Client: The target is a bacterial DUF3846 domain-containing protein: MATLIKPDGEQLSVTPKNEIFTLEEMYDLLECSCVQIIQLHDGRIMWIDENGKLKRHFINPIATVLLEMAGGGPGDYIAGSALITDSNEID

The starting minibinder is: SLSPEARELLRQALEALKNGDPAELRRLVDEFKRNNPQEMSKKVLPGESEEELEIRIRIRAILFYILGAADAIEAGDPEAIESSRRFLERQLAQ

The two are predicted to dock like this:
């Protein structure tokens, strides 16, 4: 079970079609064509739009707090949606 | 669940947002940080459970949205004001 976190704080439970998320599924969920990963403090993976800052998306405060806890640099932030997956939901 | 103090912060922030008062929004954040310094840690606290950490992440996101609302009011950005309001109301309803 994965969680899609929207910039306005909405959190949606999502599941892969075939046990493991494909890149296409992630692109659709994140509305992008290039993804970046961040390994979270608890071993989960946060997937984000690699170009989210360039697209003038809203800042995602929940994802930004998660980035900070994963060792993100001062002032760094997440723009756009973030998908949180367990390691067994990805290849 | 959120502490009574965090829930009161949300109620006060929503009132300040309704009044278009960015100074009050910033004051509420400063006051909460002064009274709750452990909530601001960037690291997992000693002995902190996953449930406690999730609540603390939620609190920090609430503070972020309150500051964002203050910025949105000052910028005259109604979309950002509404986004912050929706988030804060969602947190209080939980």
């Amino acid at each position: 079970m994965a969680t899609l976190i929207k910039p306005d704080g909405e959190q949606l439970s999502v599941t892969p079609k075939n046990e493991i998320f494909t890149l296409e599924e992630m692109y659709d969920l994140l509305e992008c064509s290039c993804v970046q990963i961040i390994q979270l403090h608890d071993g989960r993976i946060m997937w984000i739009d690699e170009n989210g800052k360039l697209k003038r998306h809203f800042i995602n405060p929940i994802a930004t707090v998660l980035l900070e806890m994963a060792g993100g640099g001062p002032g760094d932030y997440i723009a756009g949606s973030a998908l949180i997956t367990d390691s067994n939901e990805i290849d | 669940s959120l502490s009574p103090e965090a829930r009161e912060l949300l109620r006060q922030a929503l009132e300040a947002l309704k009044n278009g008062d960015p100074a009050e929004l910033r004051r509420l954040v400063d006051e909460f940080k002064r009274n709750n310094p452990q909530e601001m840690s960037k690291k997992v606290l000693p002995g902190e459970s996953e449930e406690e950490l999730e609540i603390r992440i939620r609190i920090r996101a609430i503070l972020f949205y309150i500051l964002g609302a203050a910025d949105a009011i000052e910028a005259g950005d109604p979309e950002a004001i509404e986004s912050s309001r929706r988030f804060l109301e969602r947190q209080l309803a939980q």

Consultant: All structures and binding effects here are computed, not measured.

Client: If I introduce I to M at position 57 and R to S at position 90 of the binder, does binding go down?

Consultant: Yes, predicted binding drops sharply. Originally, I57 rests on target V65 and M69, while R90 forms a salt bridge and backbone hydrogen bond with target D8. The variant cannot be placed reliably, and either mutation could be responsible.

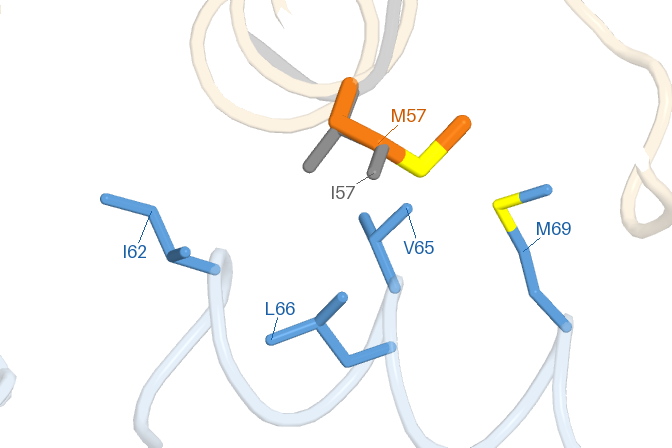
I to M at position 57, overlaid on the earlier pose near target I62, V65, L66 and M69 (old side chain gray, new orange, target blue). Here and below, any dashes link polar atoms that lie close in one sampled model; a bond that most other predictions lack is treated as absent in the text.

Client: Would R to F at position 60 with A to K at position 72 compromise the hold?

Consultant: Yes, severely, the predictions say, leaving no dependable pose. Position 72 has no steady contact to lose, so I suspect the loss of R60's salt bridge to target E68.

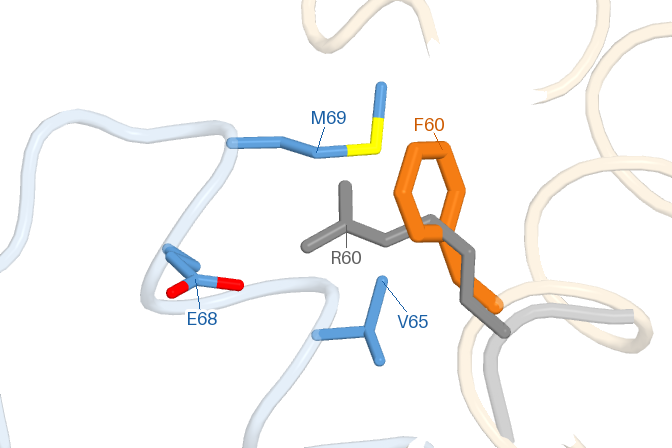
R to F at position 60, near target V65, E68 and M69.

Client: How do V to L at position 44 and R to M at position 56 alter recognition?

Consultant: Predicted recognition worsens greatly, with no trustworthy placement. Both original residues only graze target M69, and V44 also grazes H41, so the contacts don't explain it.

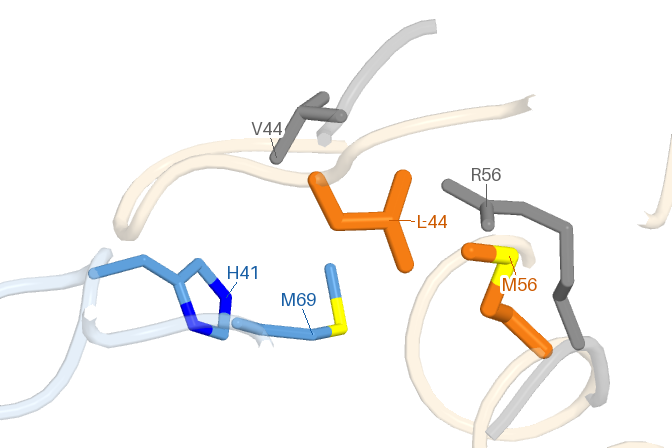
V to L at position 44 and R to M at position 56, overlaid on the earlier pose near target H41 and M69.

Client: In what direction, if any, would A to Q at position 80 and S to F at position 83 move binding?

Consultant: Upward, by prediction, making this the running best. The old residues hardly reach the target. Now Q80 meets target F58 and F83 covers P7, D8 and F58, which probably outweighs binder F87 leaving target I62.

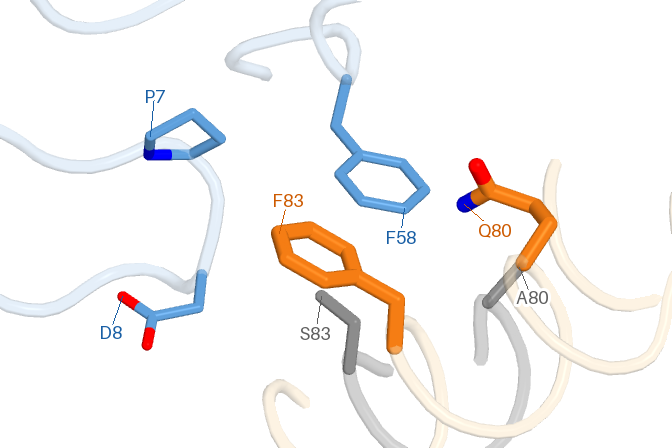
A to Q at position 80 and S to F at position 83, near target P7, D8 and F58.

Client: Would you expect I to L at position 57 to loosen this binder's hold?

Consultant: Yes, the modelled hold loosens greatly, and the pose becomes uncertain. Leucine is similarly hydrophobic, so isoleucine's shape apparently matters against target V65 and M69.

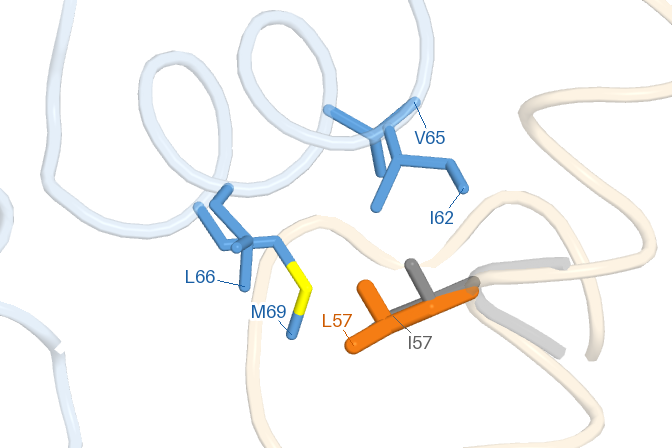
I to L at position 57, near target I62, V65, L66 and M69.

Client: How does F to N at position 83 fare compared with the running best?

Consultant: About equally in the predictions, so F83 stays. Asparagine keeps only target F58, but binder Y65 gains a backbone hydrogen bond to target I59, and binder F87 reaches target P61 and I62, perhaps compensating.

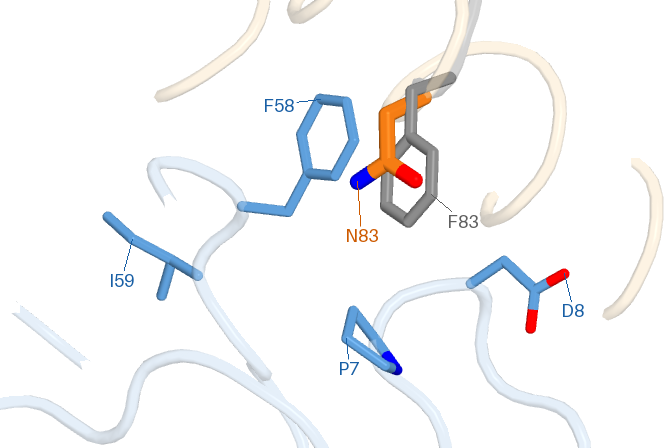
F to N at position 83, near target P7, D8, F58 and I59.

Client: If I introduce K to F at position 42 and F to L at position 64, does binding go down?

Consultant: Yes, computed binding falls steeply, without a reliable pose. K42 only skims target E68 and M69, whereas F64 lies on target P61. Losing that ring against proline may be the cost, though neither mutation is isolated.

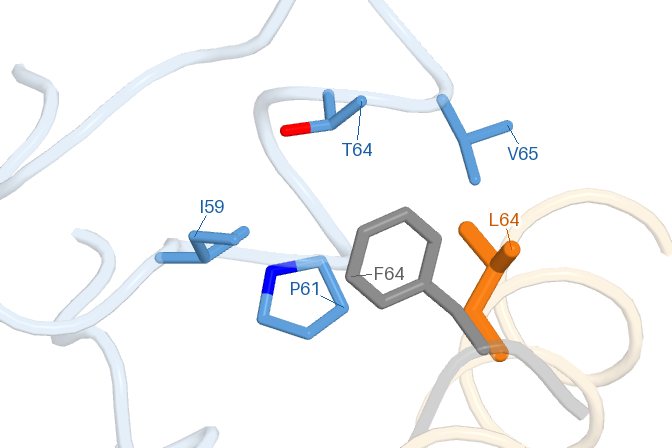
F to L at position 64, near target I59, P61, T64 and V65.

Client: Would Y to V at position 65 with R to K at position 90 compromise the hold?

Consultant: Unlikely; the predicted hold tightens greatly, and both carry forward. Valine gives up tyrosine's backbone hydrogen bond to target P7 but keeps P61, which binder F83 and F87 now also reach, perhaps because there is more room. Lysine retains the salt bridge to target D8 and adds packing on D8 and G9. The credit can't be divided.

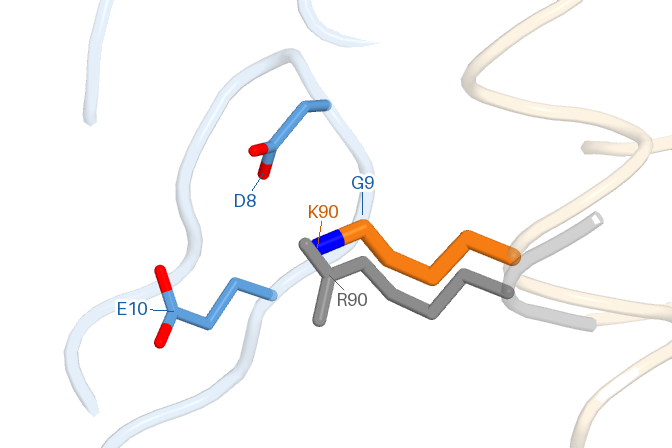
R to K at position 90, near target D8, G9 and E10.

Client: How do L to R at position 53 and R to F at position 60 alter recognition?

Consultant: Modelled recognition worsens. Position 53 still touches target H41 and M69, and position 60 target V65, but phenylalanine cannot form the salt bridge to E68, a plausible cause.

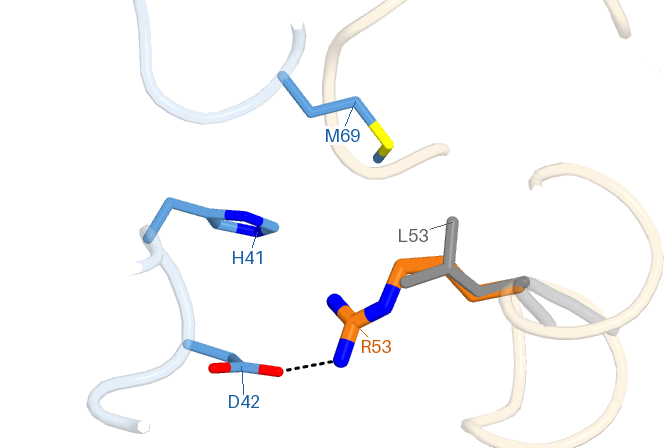
L to R at position 53, near target H41, D42 and M69.

Client: Which way, if any, would A to Y at position 61 and F to W at position 83 move binding?

Consultant: Far downward, by prediction. Y61 adds target V65 to alanine's P61 and I62 contacts, W83 trades target F58 for D8, and binder K90 loses its packing. The larger rings may crowd the interface.

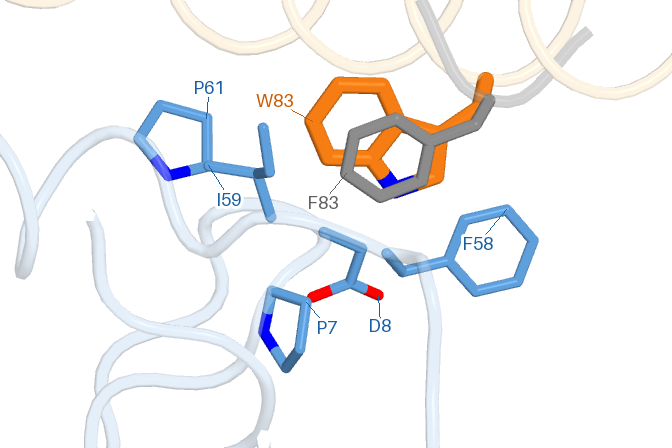
F to W at position 83, near target P7, D8, F58 and P61.

Client: Would you expect F to N at position 83 to loosen the hold of the current running best?

Consultant: No, the expected hold is about unchanged, and F83 stays. Asparagine loses target P7 and P61 but keeps F58, where binder E79 replaces Q80. The ring seems dispensable.

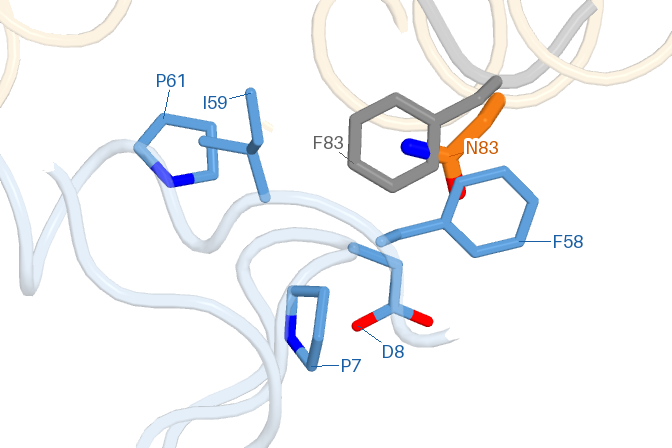
F to N at position 83, near target P7, D8, F58 and P61.

Client: How does E to I at position 79 fare against the running best?

Consultant: About equally, as modelled, so it isn't kept. Isoleucine settles against target F58, which glutamate only brushes, but more packing there apparently adds little.

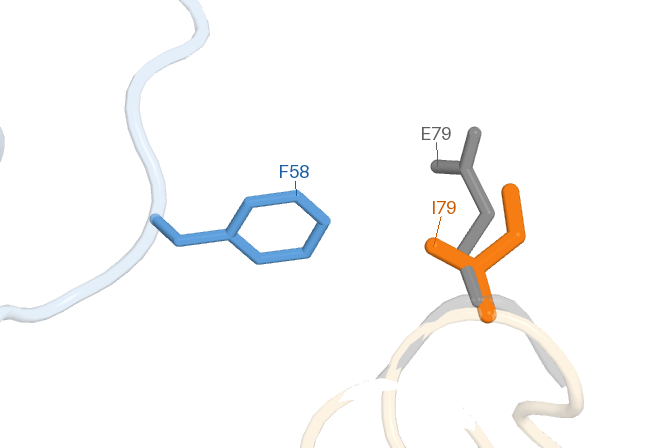
E to I at position 79, near target F58.

Client: If I introduce V to A at position 44 and F to Y at position 83, does binding go down?

Consultant: Yes, predicted binding drops. A44 loses a faint contact with target H41. Y83 hydrogen-bonds to the backbone of target P7 and D8 but leaves P61. Those bonds may not repay stripping water from the hydroxyl, though either mutation could be responsible.

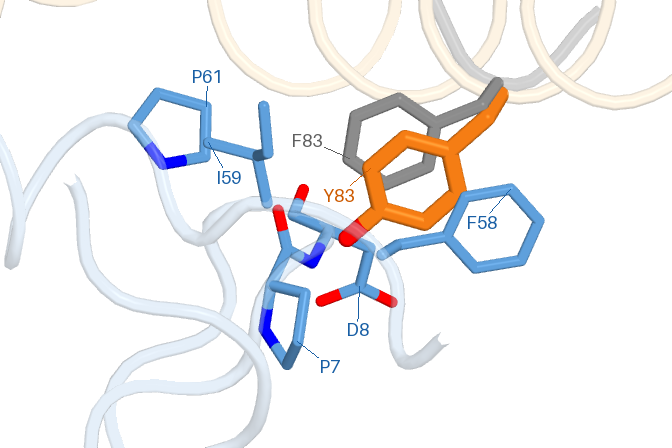
F to Y at position 83, near target P7, D8, F58 and P61.

Client: Would F to W at position 87 compromise the hold?

Consultant: Unlikely; the computed hold stays similar, so F87 remains. Tryptophan keeps target D8, G9, P61 and I62 and adds a hydrogen bond to P7's backbone, perhaps offset by lost packing from binder F83 and K90.

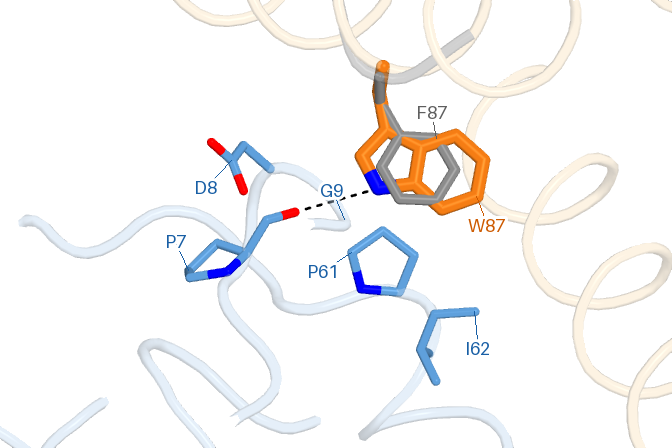
F to W at position 87, near target P7, D8, G9, P61 and I62.

Client: How do K to F at position 42 and R to N at position 60 alter recognition?

Consultant: Predicted recognition worsens. F42 gains packing against target V65, E68 and M69, while N60 keeps target V65 without the E68 salt bridge. The packing seemingly cannot replace that charge pair.

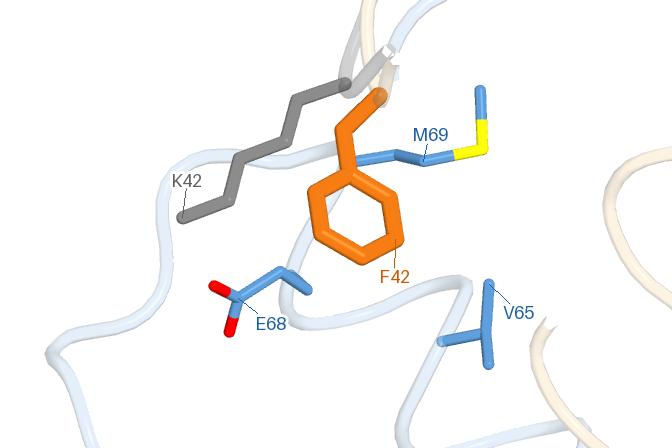
K to F at position 42, near target V65, E68 and M69.

Client: In what direction, if any, would K to A at position 42 and F to A at position 83 move binding?

Consultant: Modelled binding stays roughly put, and neither is kept. Position 42 remains peripheral. A83 retains only target F58, while binder E79 and R86 pick up target F58 and D8 respectively, possibly compensating.

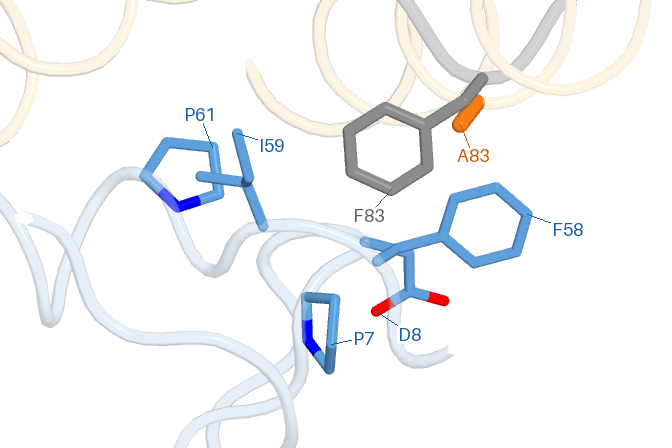
F to A at position 83, near target P7, D8, F58 and P61.

Client: Would you expect R to W at position 60 and F to W at position 83 to loosen the hold?

Consultant: Yes, the predicted hold loosens greatly. W60 keeps target V65 but loses the E68 salt bridge, W83 leaves target P7, and binder K90 leaves target G9. Lost charge and added bulk may both contribute.

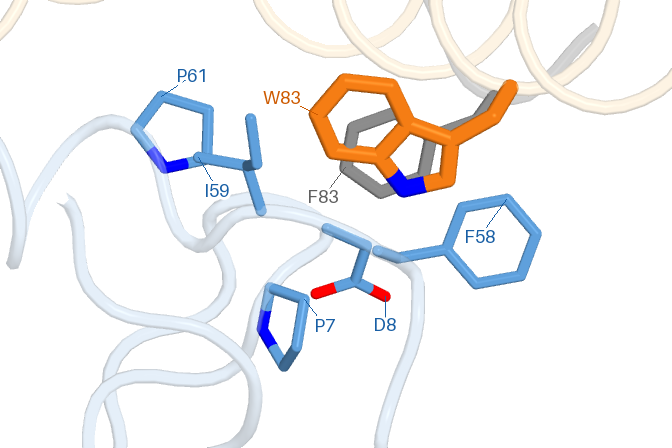
F to W at position 83, near target P7, D8, F58 and P61.

Client: How does the design with L to W at position 53 and I to L at position 57 fare?

Consultant: Worse than the running best, by prediction. W53 adds target L66, while L57 keeps target V65 but shifts from M69 to I62 and L66. That fits a preference for isoleucine, although tryptophan's share is unknown.

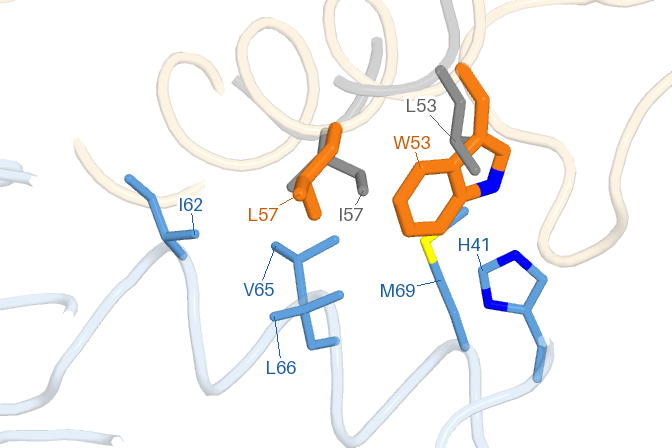
L to W at position 53 and I to L at position 57, near target H41, I62, V65, L66 and M69.

Client: If I introduce G to I at position 68, does binding go down?

Consultant: No, predicted binding goes up, and the mutation is kept. Glycine makes no steady contact, whereas isoleucine reaches target I59, although binder F83 leaves target P61. The hydrophobic contact probably helps, and replacing glycine may steady the helix.

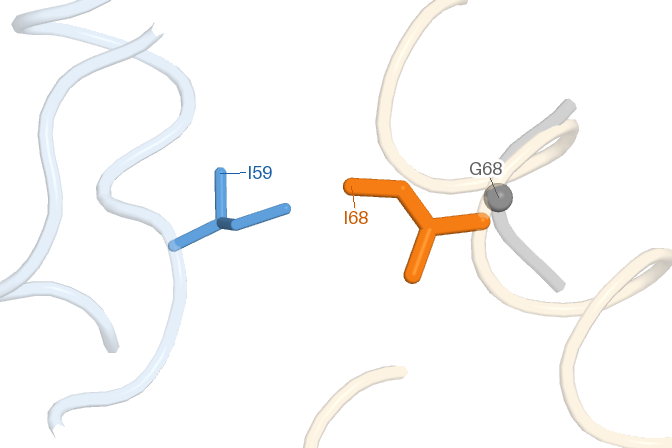
G to I at position 68, near target I59.

Client: Which design is best overall?

Consultant: That one, predicted to bind far better than the start. It carries V65, I68, Q80, F83 and K90: SLSPEARELLRQALEALKNGDPAELRRLVDEFKRNNPQEMSKKVLPGESEEELEIRIRIRAILFVILIAADAIEAGDPEQIEFSRRFLEKQLAQ

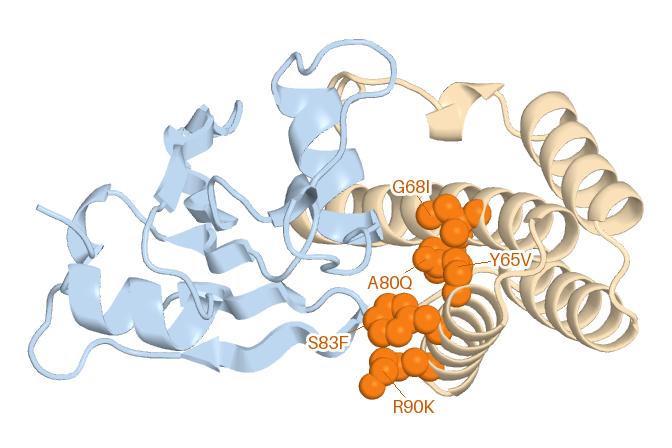
The final complex, with the target pale blue, the binder pale orange and side chains differing from the start as orange spheres.

Client: What does this target want from a binder?

Consultant: The predictions favor a hydrophobic face flanked by positive charges. On the binder's third helix, L53 and I57 cover target H41, V65 and M69, while small A61, aromatic F64 and branched V65 and I68 cover target I59, P61 and I62. On the fourth, aromatic F87 spans target D8, G9, P61 and I62. Binder R60 and K90 pair with target E68 and D8 respectively. Binder positions 79 and 83, beside target F58, are more forgiving.

The predictions argue against leucine at binder position 57. Less certainly, since those mutations come in pairs, they also discourage removing the charge at 60 or 90, losing the ring at 64, or putting larger rings at 61 or 83.